Engineer: The target is a PRC-barrel domain-containing protein: MRFCDLTEKEVINVCDCKCLGNVHDLDIDECDGTIRALIVPGPGKWFGCFCREFELFIPWCKIVRIGPDIILVDIDEKEAKHKV

The starting design is a 66-residue minibinder: SPSPEVIKIAKEIVRSIRSPEEFYELMRHLSPKQRRAVLREALERIPRNAGELEFVREAIREALAQ

Predicted complex (target, then binder):
């Protein structure tokens, strides 16, 4: 699977069935090359004053399923928000 | 009517879940309300002549009967 294939999939949080958007980046452990997390940008407000200040950090272990069209995750959205 | 996200999860179940283990793992993550909504949509979308999906159909019926 290539990164571009991953970015084409919608991320849906199973705990509330909410679409979180698409993966735009990865957090990679430079020591061993493993993926620590999927990075999903916050909602796109025009200035991005609030959404540009946050991204969702979704640890790899919170992925429930990577399907053909969607990625199912089980996160607490408030805990996943990281300041950019 | 169900949300677009519920429909997308239901389609994913029909399209890609092929074992009871996969099915029950996904069910464990859904709330009871969301599980019922998702499973109703999935049941409607299983093709009539898709015998390979019979275990999915039976698992959905069992889960909805609770």
């Amino acid at each position: 699977m290539r990164f571009c294939d991953l970015t084409e999939k919608e991320v849906i949080n199973v705990c509330d069935c909410k679409c979180l958007g698409n993966v735009h980046d990865l957090d990679i452990d430079e020591c061993d090359g493993t993926i620590r997390a999927l990075i999903v940008p916050g909602p796109g407000k025009w200035f991005g004053c609030f959404c540009r200040e946050f991204e969702l950090f979704i640890p790899w272990c919170k992925i429930v399923r990577i399907g053909p069209d969607i990625i199912l995750v089980d996160i607490d959205e408030k805990e996943a928000k990281h300041k950019v | 009517s169900p949300s677009p996200e519920v429909i997308k999860i239901a389609k994913e179940i029909v399209r890609s879940i092929r074992s009871p283990e996969e099915f029950y793992e996904l069910m464990r993550h859904l709330s009871p309300k969301q599980r019922r909504a998702v499973l109703r949509e999935a049941l409607e979308r299983i093709p009539r002549n898709a015998g390979e999906l019979e275990f999915v159909r039976e698992a959905i019926r069992e889960a909805l009967a609770q």

Where do they meet?

Analyst: The site spans target strands carrying Ile12, Cys17, Arg65, Ile70 and Leu72, and loops at Val14 to Asp16 and Gly67 to Asp69. The binder covers it with helices 1 and 2, the following loop and the start of helix 3. All structures and effects on binding here are computed, not measured, and reflect how a prediction rates the interface.

Engineer: Take p.Glu5Ile/p.Ser16Tyr/p.Glu22Lys. In helix 1, Glu5 rests on target Ile12, Cys17, Lys18 and Cys19, and Ser16 hydrogen-bonds to target Arg65. Glu22 in helix 2 forms a salt bridge with that arginine.

Analyst: This is a far poorer predicted binder than the start, with no reliable placement on the target. Changing two partners of Arg65, one to a positive charge, may be responsible, but the mutations cannot be separated.

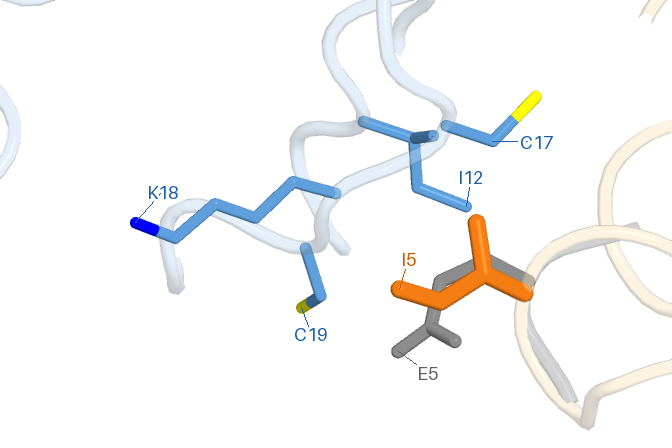
p.Glu5Ile laid onto the earlier pose, with the old side chain gray, the new one orange and target Ile12, Cys17, Lys18 and Cys19 blue. Throughout, dashed lines are the polar contacts of just the one model drawn; the discussion ignores those that don't recur across predictions.

Engineer: What about p.His29Asn? This helix 2 histidine touches target Val14 and Val64 and hydrogen-bonds to Asp74.

Analyst: Predicted affinity falls sharply, and the pose is uncertain. Asparagine is smaller and lacks a ring, so it may cover this patch poorly.

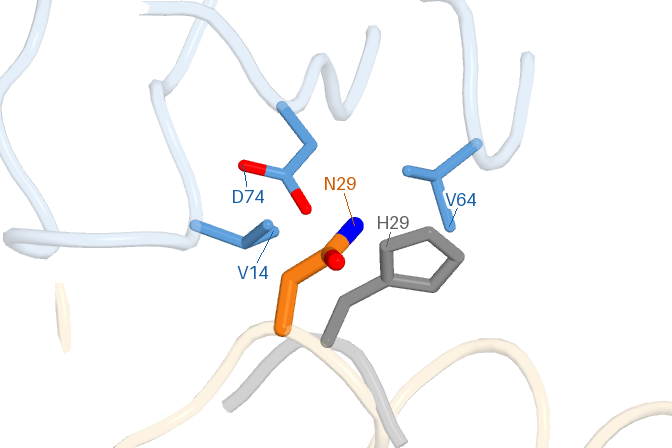
p.His29Asn laid onto the earlier pose, beside target Val14, Val64 and Asp74.

Engineer: Lys8 in helix 1 pairs with target Glu10 and lies against Ile12. What does p.Lys8Arg do?

Analyst: It is predicted to bind more weakly. Arginine keeps both contacts, but binder Glu5 loses target Lys18 and binder His29 loses target Val14. Its broader tip may shift the fit.

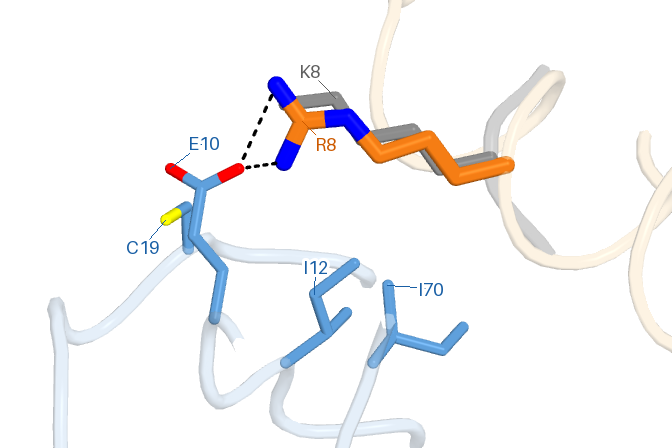
p.Lys8Arg near target Glu10 and Ile12.

Engineer: And p.Ser31Pro, in the loop after helix 2? The serine has no consistent target contact.

Analyst: Predicted affinity rises greatly, making this the incumbent, the design that further mutations build on. Pro31 settles against target Cys15, although binder His29 loses target Val14. Proline probably adds nonpolar contact while stiffening the turn into helix 3.

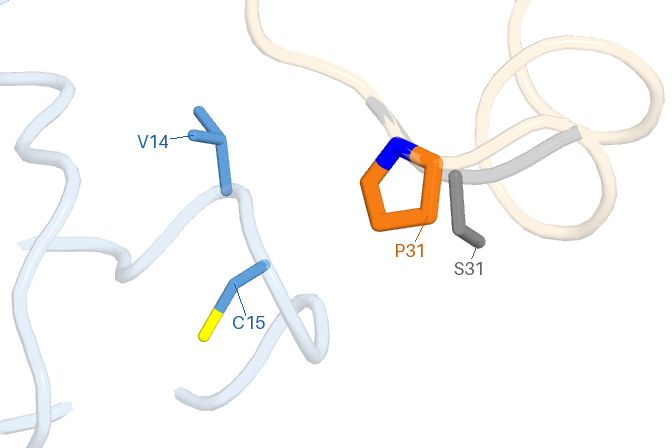
p.Ser31Pro beside target Val14 and Cys15.

Engineer: Consider p.Arg15Phe/p.Ile17Tyr/p.His29Asn. Arg15 in helix 1 pairs with target Asp69, the binder's loop residue Ile17 grazes target Arg65, and His29 meets target Val64 and Asp74.

Analyst: It scores far below the incumbent and has no dependable pose. Losing the salt bridge may hurt, but p.His29Asn is damaging alone, so the effects of the other two are unclear.

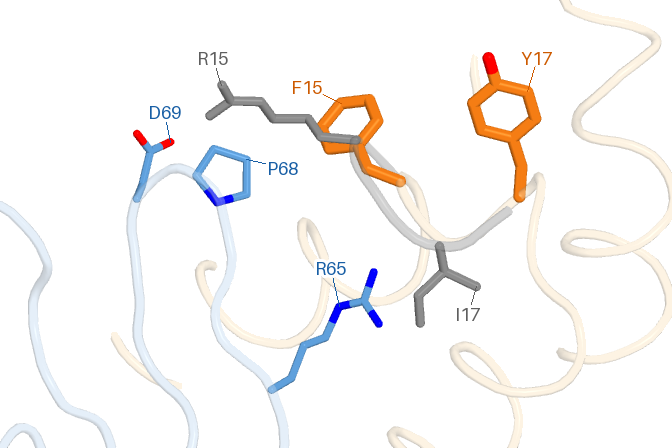
p.Arg15Phe/p.Ile17Tyr laid onto the earlier pose, near target Arg65, Pro68 and Asp69.

Engineer: How does p.Glu12Arg fare? At the start, this helix 1 glutamate pairs with target Arg65 and lies on Gly67 and Ile70.

Analyst: It is predicted to destabilize the complex severely. No trustworthy pose emerges, but reversing the charge beside Arg65 plausibly turns attraction into repulsion.

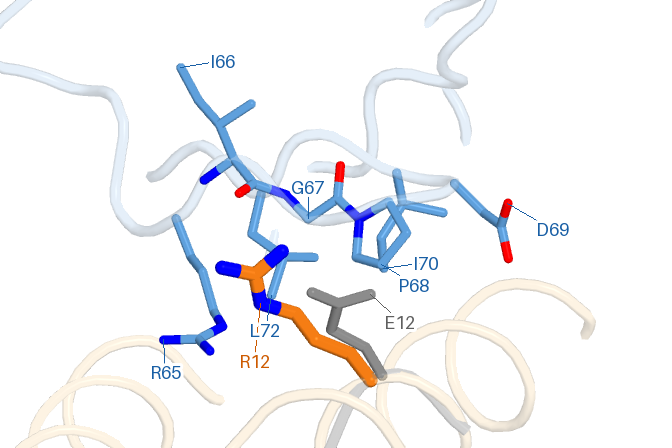
p.Glu12Arg laid onto the earlier pose, near target Arg65, Gly67 and Ile70.

Engineer: The binder's loop residue Leu30 sits on target Val14. What about p.Leu30Phe?

Analyst: It is a better predicted binder and becomes the incumbent. Phe30 reaches both target Val14 and Cys17, while binder Ile9 and Gln34 gain target Cys17 and Cys15, respectively. The ring probably fills this nonpolar patch more fully. That seems to outweigh lost contacts from binder Lys8 and Leu26 to target Ile12 and Leu72, and the lost hydrogen bond from His29 to target Asp74.

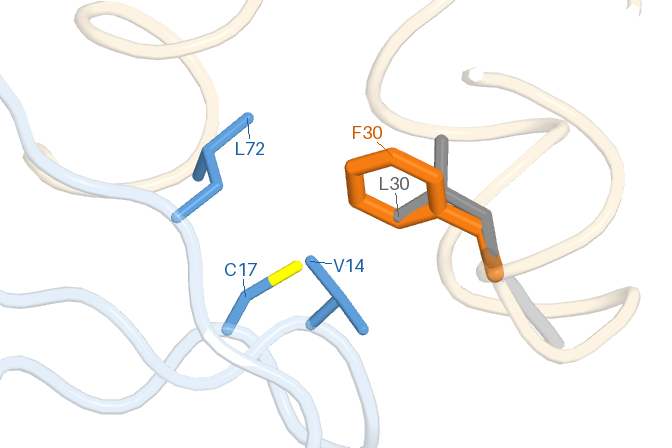
p.Leu30Phe with target Val14, Cys17 and Leu72.

Engineer: Binder Lys8 now contacts only its salt-bridge partner, target Glu10. What happens with p.Lys8Leu?

Analyst: Predicted affinity is about the same, so the incumbent stays. Leu8 lies against target Ile12 and Ile70 instead. Either that packing compensates or the salt bridge contributes little.

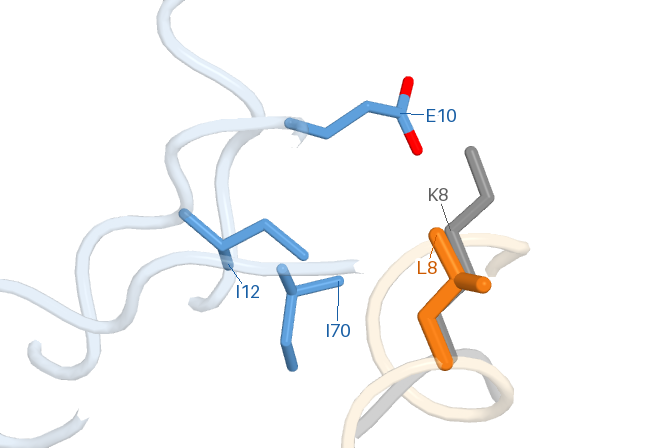
p.Lys8Leu with target Glu10, Ile12 and Ile70.

Engineer: What of p.Glu12Arg on this incumbent, where Glu12 rests on target Gly67 and Ile70?

Analyst: It is predicted to bind much more weakly. Arg12 touches target Ile70 and Arg65, bringing two positive charges together. Binder Ser16 loses its hydrogen bond to Arg65, and binder Arg15 leaves target Pro68. Repulsion and bulk probably both disturb this corner.

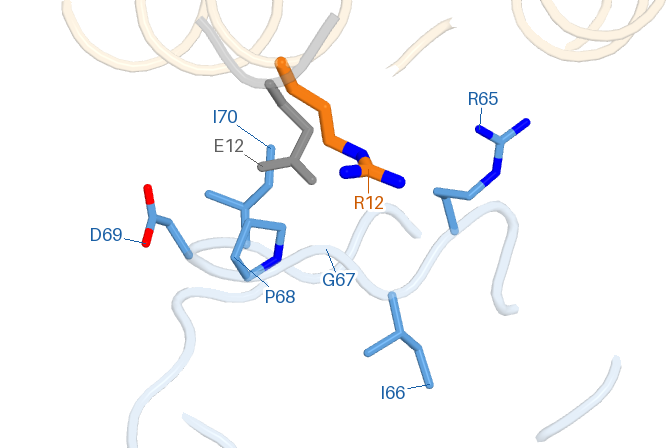
p.Glu12Arg with target Arg65, Gly67, Pro68 and Ile70.

Engineer: Take p.Glu5Gly/p.Arg15Lys/p.Gly51Pro. Glu5 touches target Ile12, Cys17 and Cys19, Arg15 meets target Pro68 and Asp69, and Gly51 in helix 4 has no regular target partner.

Analyst: The combination is predicted to bind more tightly, and all three carry forward. Gly5 only skims the target, Lys15 keeps the Asp69 salt bridge and packs against both Pro68 and Asp69, and Pro51 stays off the interface. Binder Glu12 gains a hydrogen bond to the target Asp69 backbone, and Ser16 reaches target Pro68. Removing a side chain may let helix 1 sit closer, but no single mutation can take the credit.

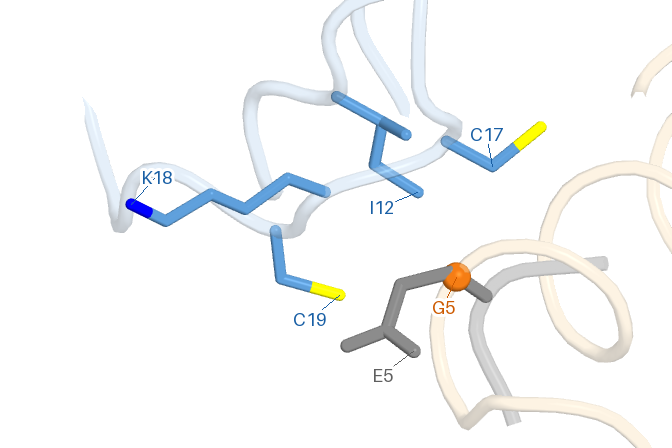
p.Glu5Gly facing target Ile12, Cys17, Lys18 and Cys19.

Engineer: And p.Val6Ala, where helix 1 touches target Cys17?

Analyst: It scores level with the incumbent and is not kept. Alanine still reaches Cys17, suggesting that valine's extra bulk adds little.

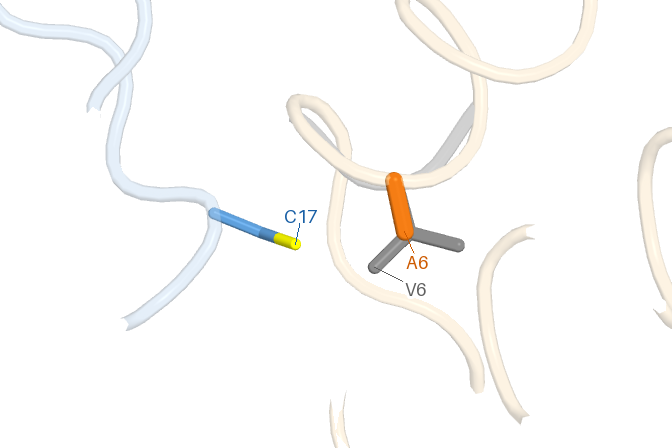
p.Val6Ala beside target Cys17.

Engineer: How about p.Pro4Leu/p.Leu26Val/p.Gln34Ser? Pro4 in helix 1 brushes target Cys19, Leu26 in helix 2 leans on target Arg65, and Gln34 in helix 3 covers target Cys15 to Cys17.

Analyst: Predicted binding hardly changes, and the incumbent stands. Leu4 and Val26 make only glancing contacts, Ser34 hydrogen-bonds to the target Cys15 backbone, and binder Phe30 trades target Cys17 for Leu72. Gains and losses may cancel.

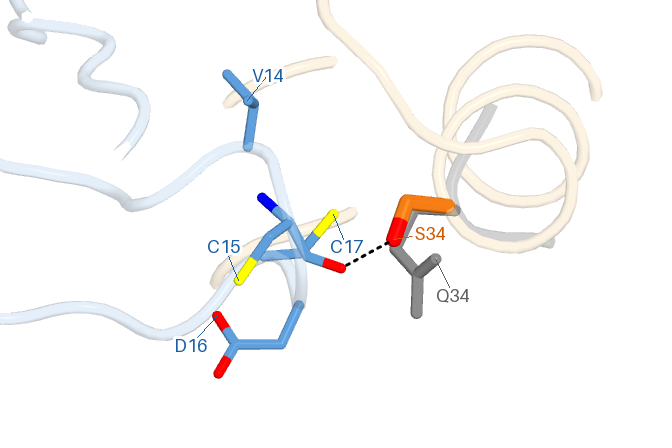
p.Gln34Ser with target Val14, Cys15, Asp16 and Cys17.

Engineer: Binder Lys8 currently touches target Ile12 and pairs with Glu10. What does p.Lys8Ala do?

Analyst: It is a comparable predicted binder, and lysine stays. Ala8 scarcely reaches target Ile12 and Ile70, so the salt bridge appears dispensable even without replacement packing.

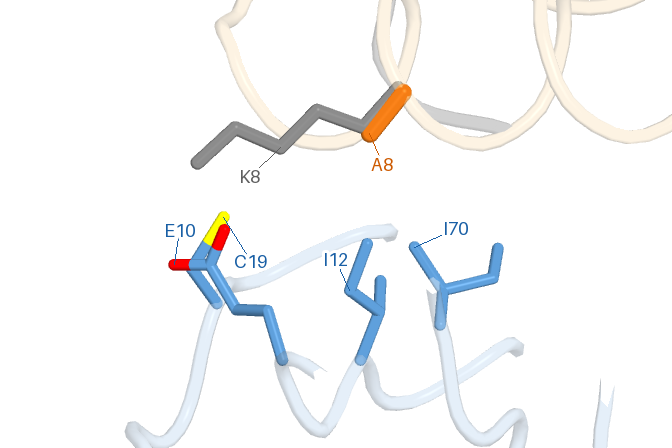
p.Lys8Ala near target Glu10, Ile12 and Ile70.

Engineer: What about p.Glu12Lys? Glu12 now lies on target Gly67, Pro68 and Ile70, and bonds to the Asp69 backbone despite their like charges.

Analyst: Predicted affinity falls. Lys12 lies against target Arg65, Ile70 and Leu72 without that backbone bond. Binder Lys15 loses packing on the target loop, and Ser16 loses its bond to Arg65, suggesting that glutamate helps hold its neighbours in place.

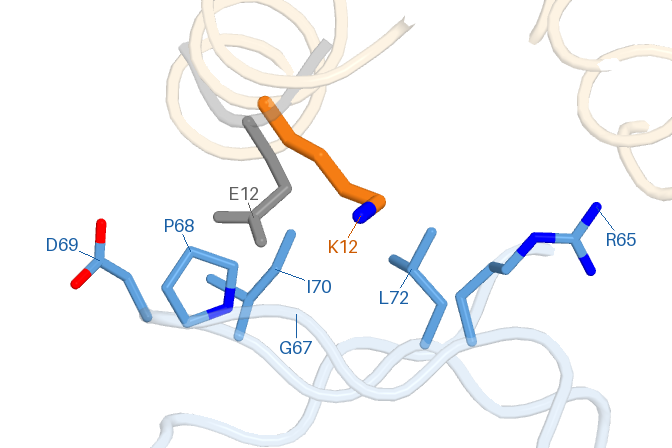
p.Glu12Lys with target Arg65, Asp69, Ile70 and Leu72.

Engineer: Consider p.Ser3Val/p.Ile9Val/p.Glu12Trp. Ser3 in the opening loop grazes target Cys17, Ile9 in helix 1 covers target Ile12, Cys17 and Leu72, and Glu12 sits as before.

Analyst: The design is predicted to destabilize the complex. Val3 remains peripheral, and Val9 keeps only target Ile12. Trp12 spreads over target Arg65, Gly67, Pro68, Ile70 and Leu72, but the hydrogen bonds from binder positions 12 and 16 disappear. Thinner packing at 9 and those polar losses could each contribute.

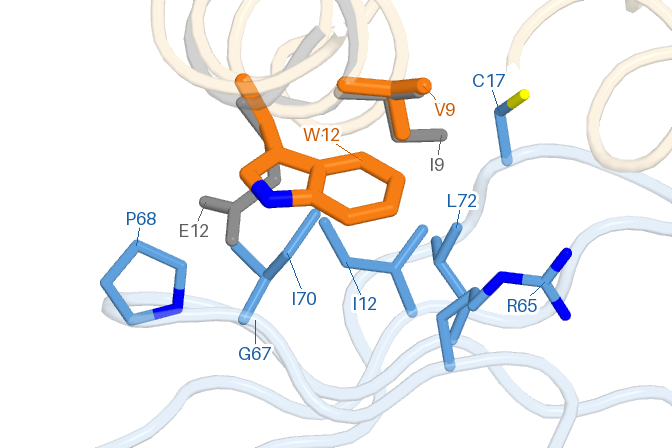
p.Ile9Val/p.Glu12Trp with target Ile12, Cys17, Arg65, Ile70 and Leu72.

Engineer: Gly5 in helix 1 only skims target Ile12, Cys17 and Cys19. How does p.Gly5Leu fare?

Analyst: It is a far poorer predicted binder. Leucine contacts all three plus target Lys18, but binder Lys8, Lys15 and Gln34 lose packing on target Ile12, Asp69 and Cys15, respectively. Bulk here may wedge the helix away, so added local contact costs fit elsewhere.

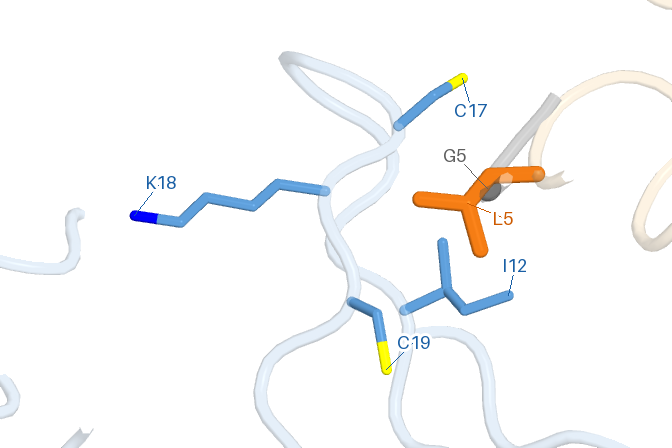
p.Gly5Leu facing target Ile12, Cys17, Lys18 and Cys19.

Engineer: And p.Ile9Val/p.Glu12Arg/p.Gln34Val? Ile9 covers target Ile12, Cys17 and Leu72, Glu12 meets target Gly67 to Ile70, and Gln34 lies along target Cys15 to Cys17.

Analyst: It scores below the incumbent. Val9 again keeps only target Ile12, and Val34 loses target Cys15. Arg12 forms a salt bridge with target Asp69 while binder Lys15 loses its own, so the new pair seems merely to displace an existing one. Each mutation's share is unresolved.

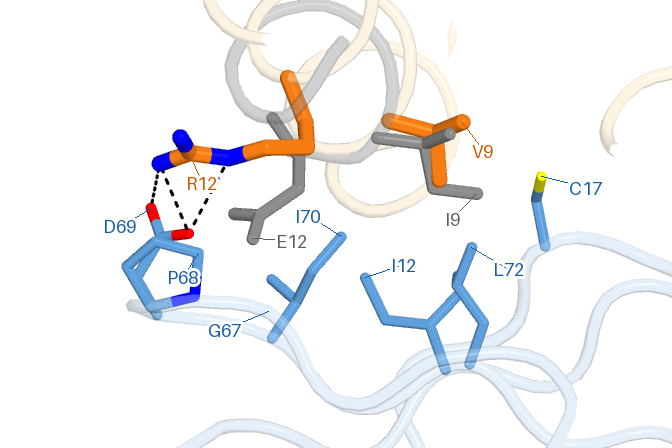
p.Ile9Val/p.Glu12Arg with target Ile12, Cys17, Pro68, Asp69 and Ile70.

Engineer: His29 in helix 2 now touches just target Val64. What about p.His29Trp?

Analyst: Predicted affinity holds about steady, and histidine stays. Trp29 spans target Val14, Val64 and Asp74. Given the asparagine result, a ring may be useful here, with no evident benefit from a larger one.

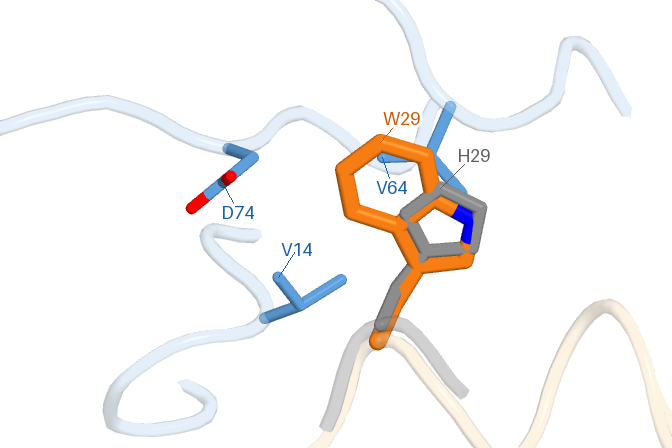
p.His29Trp with target Val14, Val64 and Asp74.

Engineer: What does p.Lys8Gln do, with lysine still against target Glu10 and Ile12?

Analyst: It scores about the same and is not adopted. Glutamine touches both without a salt bridge, again suggesting that the charge is optional.

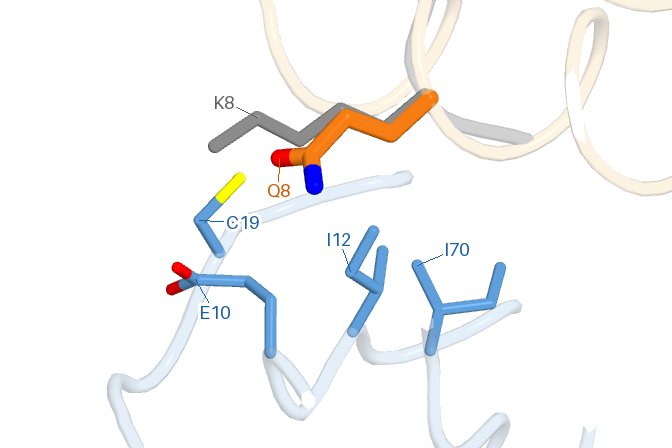
p.Lys8Gln near target Glu10 and Ile12.

Engineer: Which design ranks highest overall?

Analyst: The one carrying p.Glu5Gly/p.Arg15Lys/p.Leu30Phe/p.Ser31Pro/p.Gly51Pro, a far better predicted binder than the start, with a confidently modelled interface: SPSPGVIKIAKEIVKSIRSPEEFYELMRHFPPKQRRAVLREALERIPRNAPELEFVREAIREALAQ

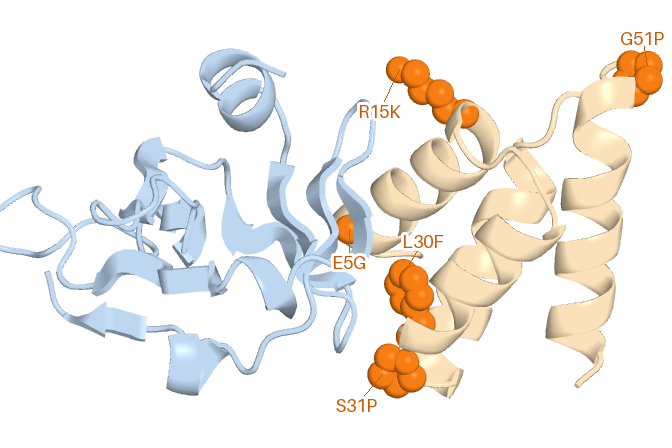
The whole final complex, with the target pale blue, the binder pale orange and side chains that differ from the start as orange spheres.

Engineer: What does this target want from a binder?

Analyst: The predictions favor nonpolar cover over target Val14, Cys15 and Cys17. Binder Pro31 and Phe30 have the clearest support, since each helps as a single mutation. Ile9 extends that cover to target Ile12 and Leu72, though the evidence against valine there comes only from combinations.

Around target Arg65 to Asp69, they favor a polar set on the binder: Glu12 bonding to the loop backbone, Lys15 pairing with Asp69, and Ser16 and Glu22 engaging Arg65. Glu12 is the best supported of these. Elsewhere on the binder, glycine suits position 5 and a ring suits 29, while 6 tolerates alanine and 8 tolerates leucine, alanine or glutamine. The predictions argue against a bulky hydrophobic residue at 5, arginine at 8, a positive charge at 12 and asparagine at 29.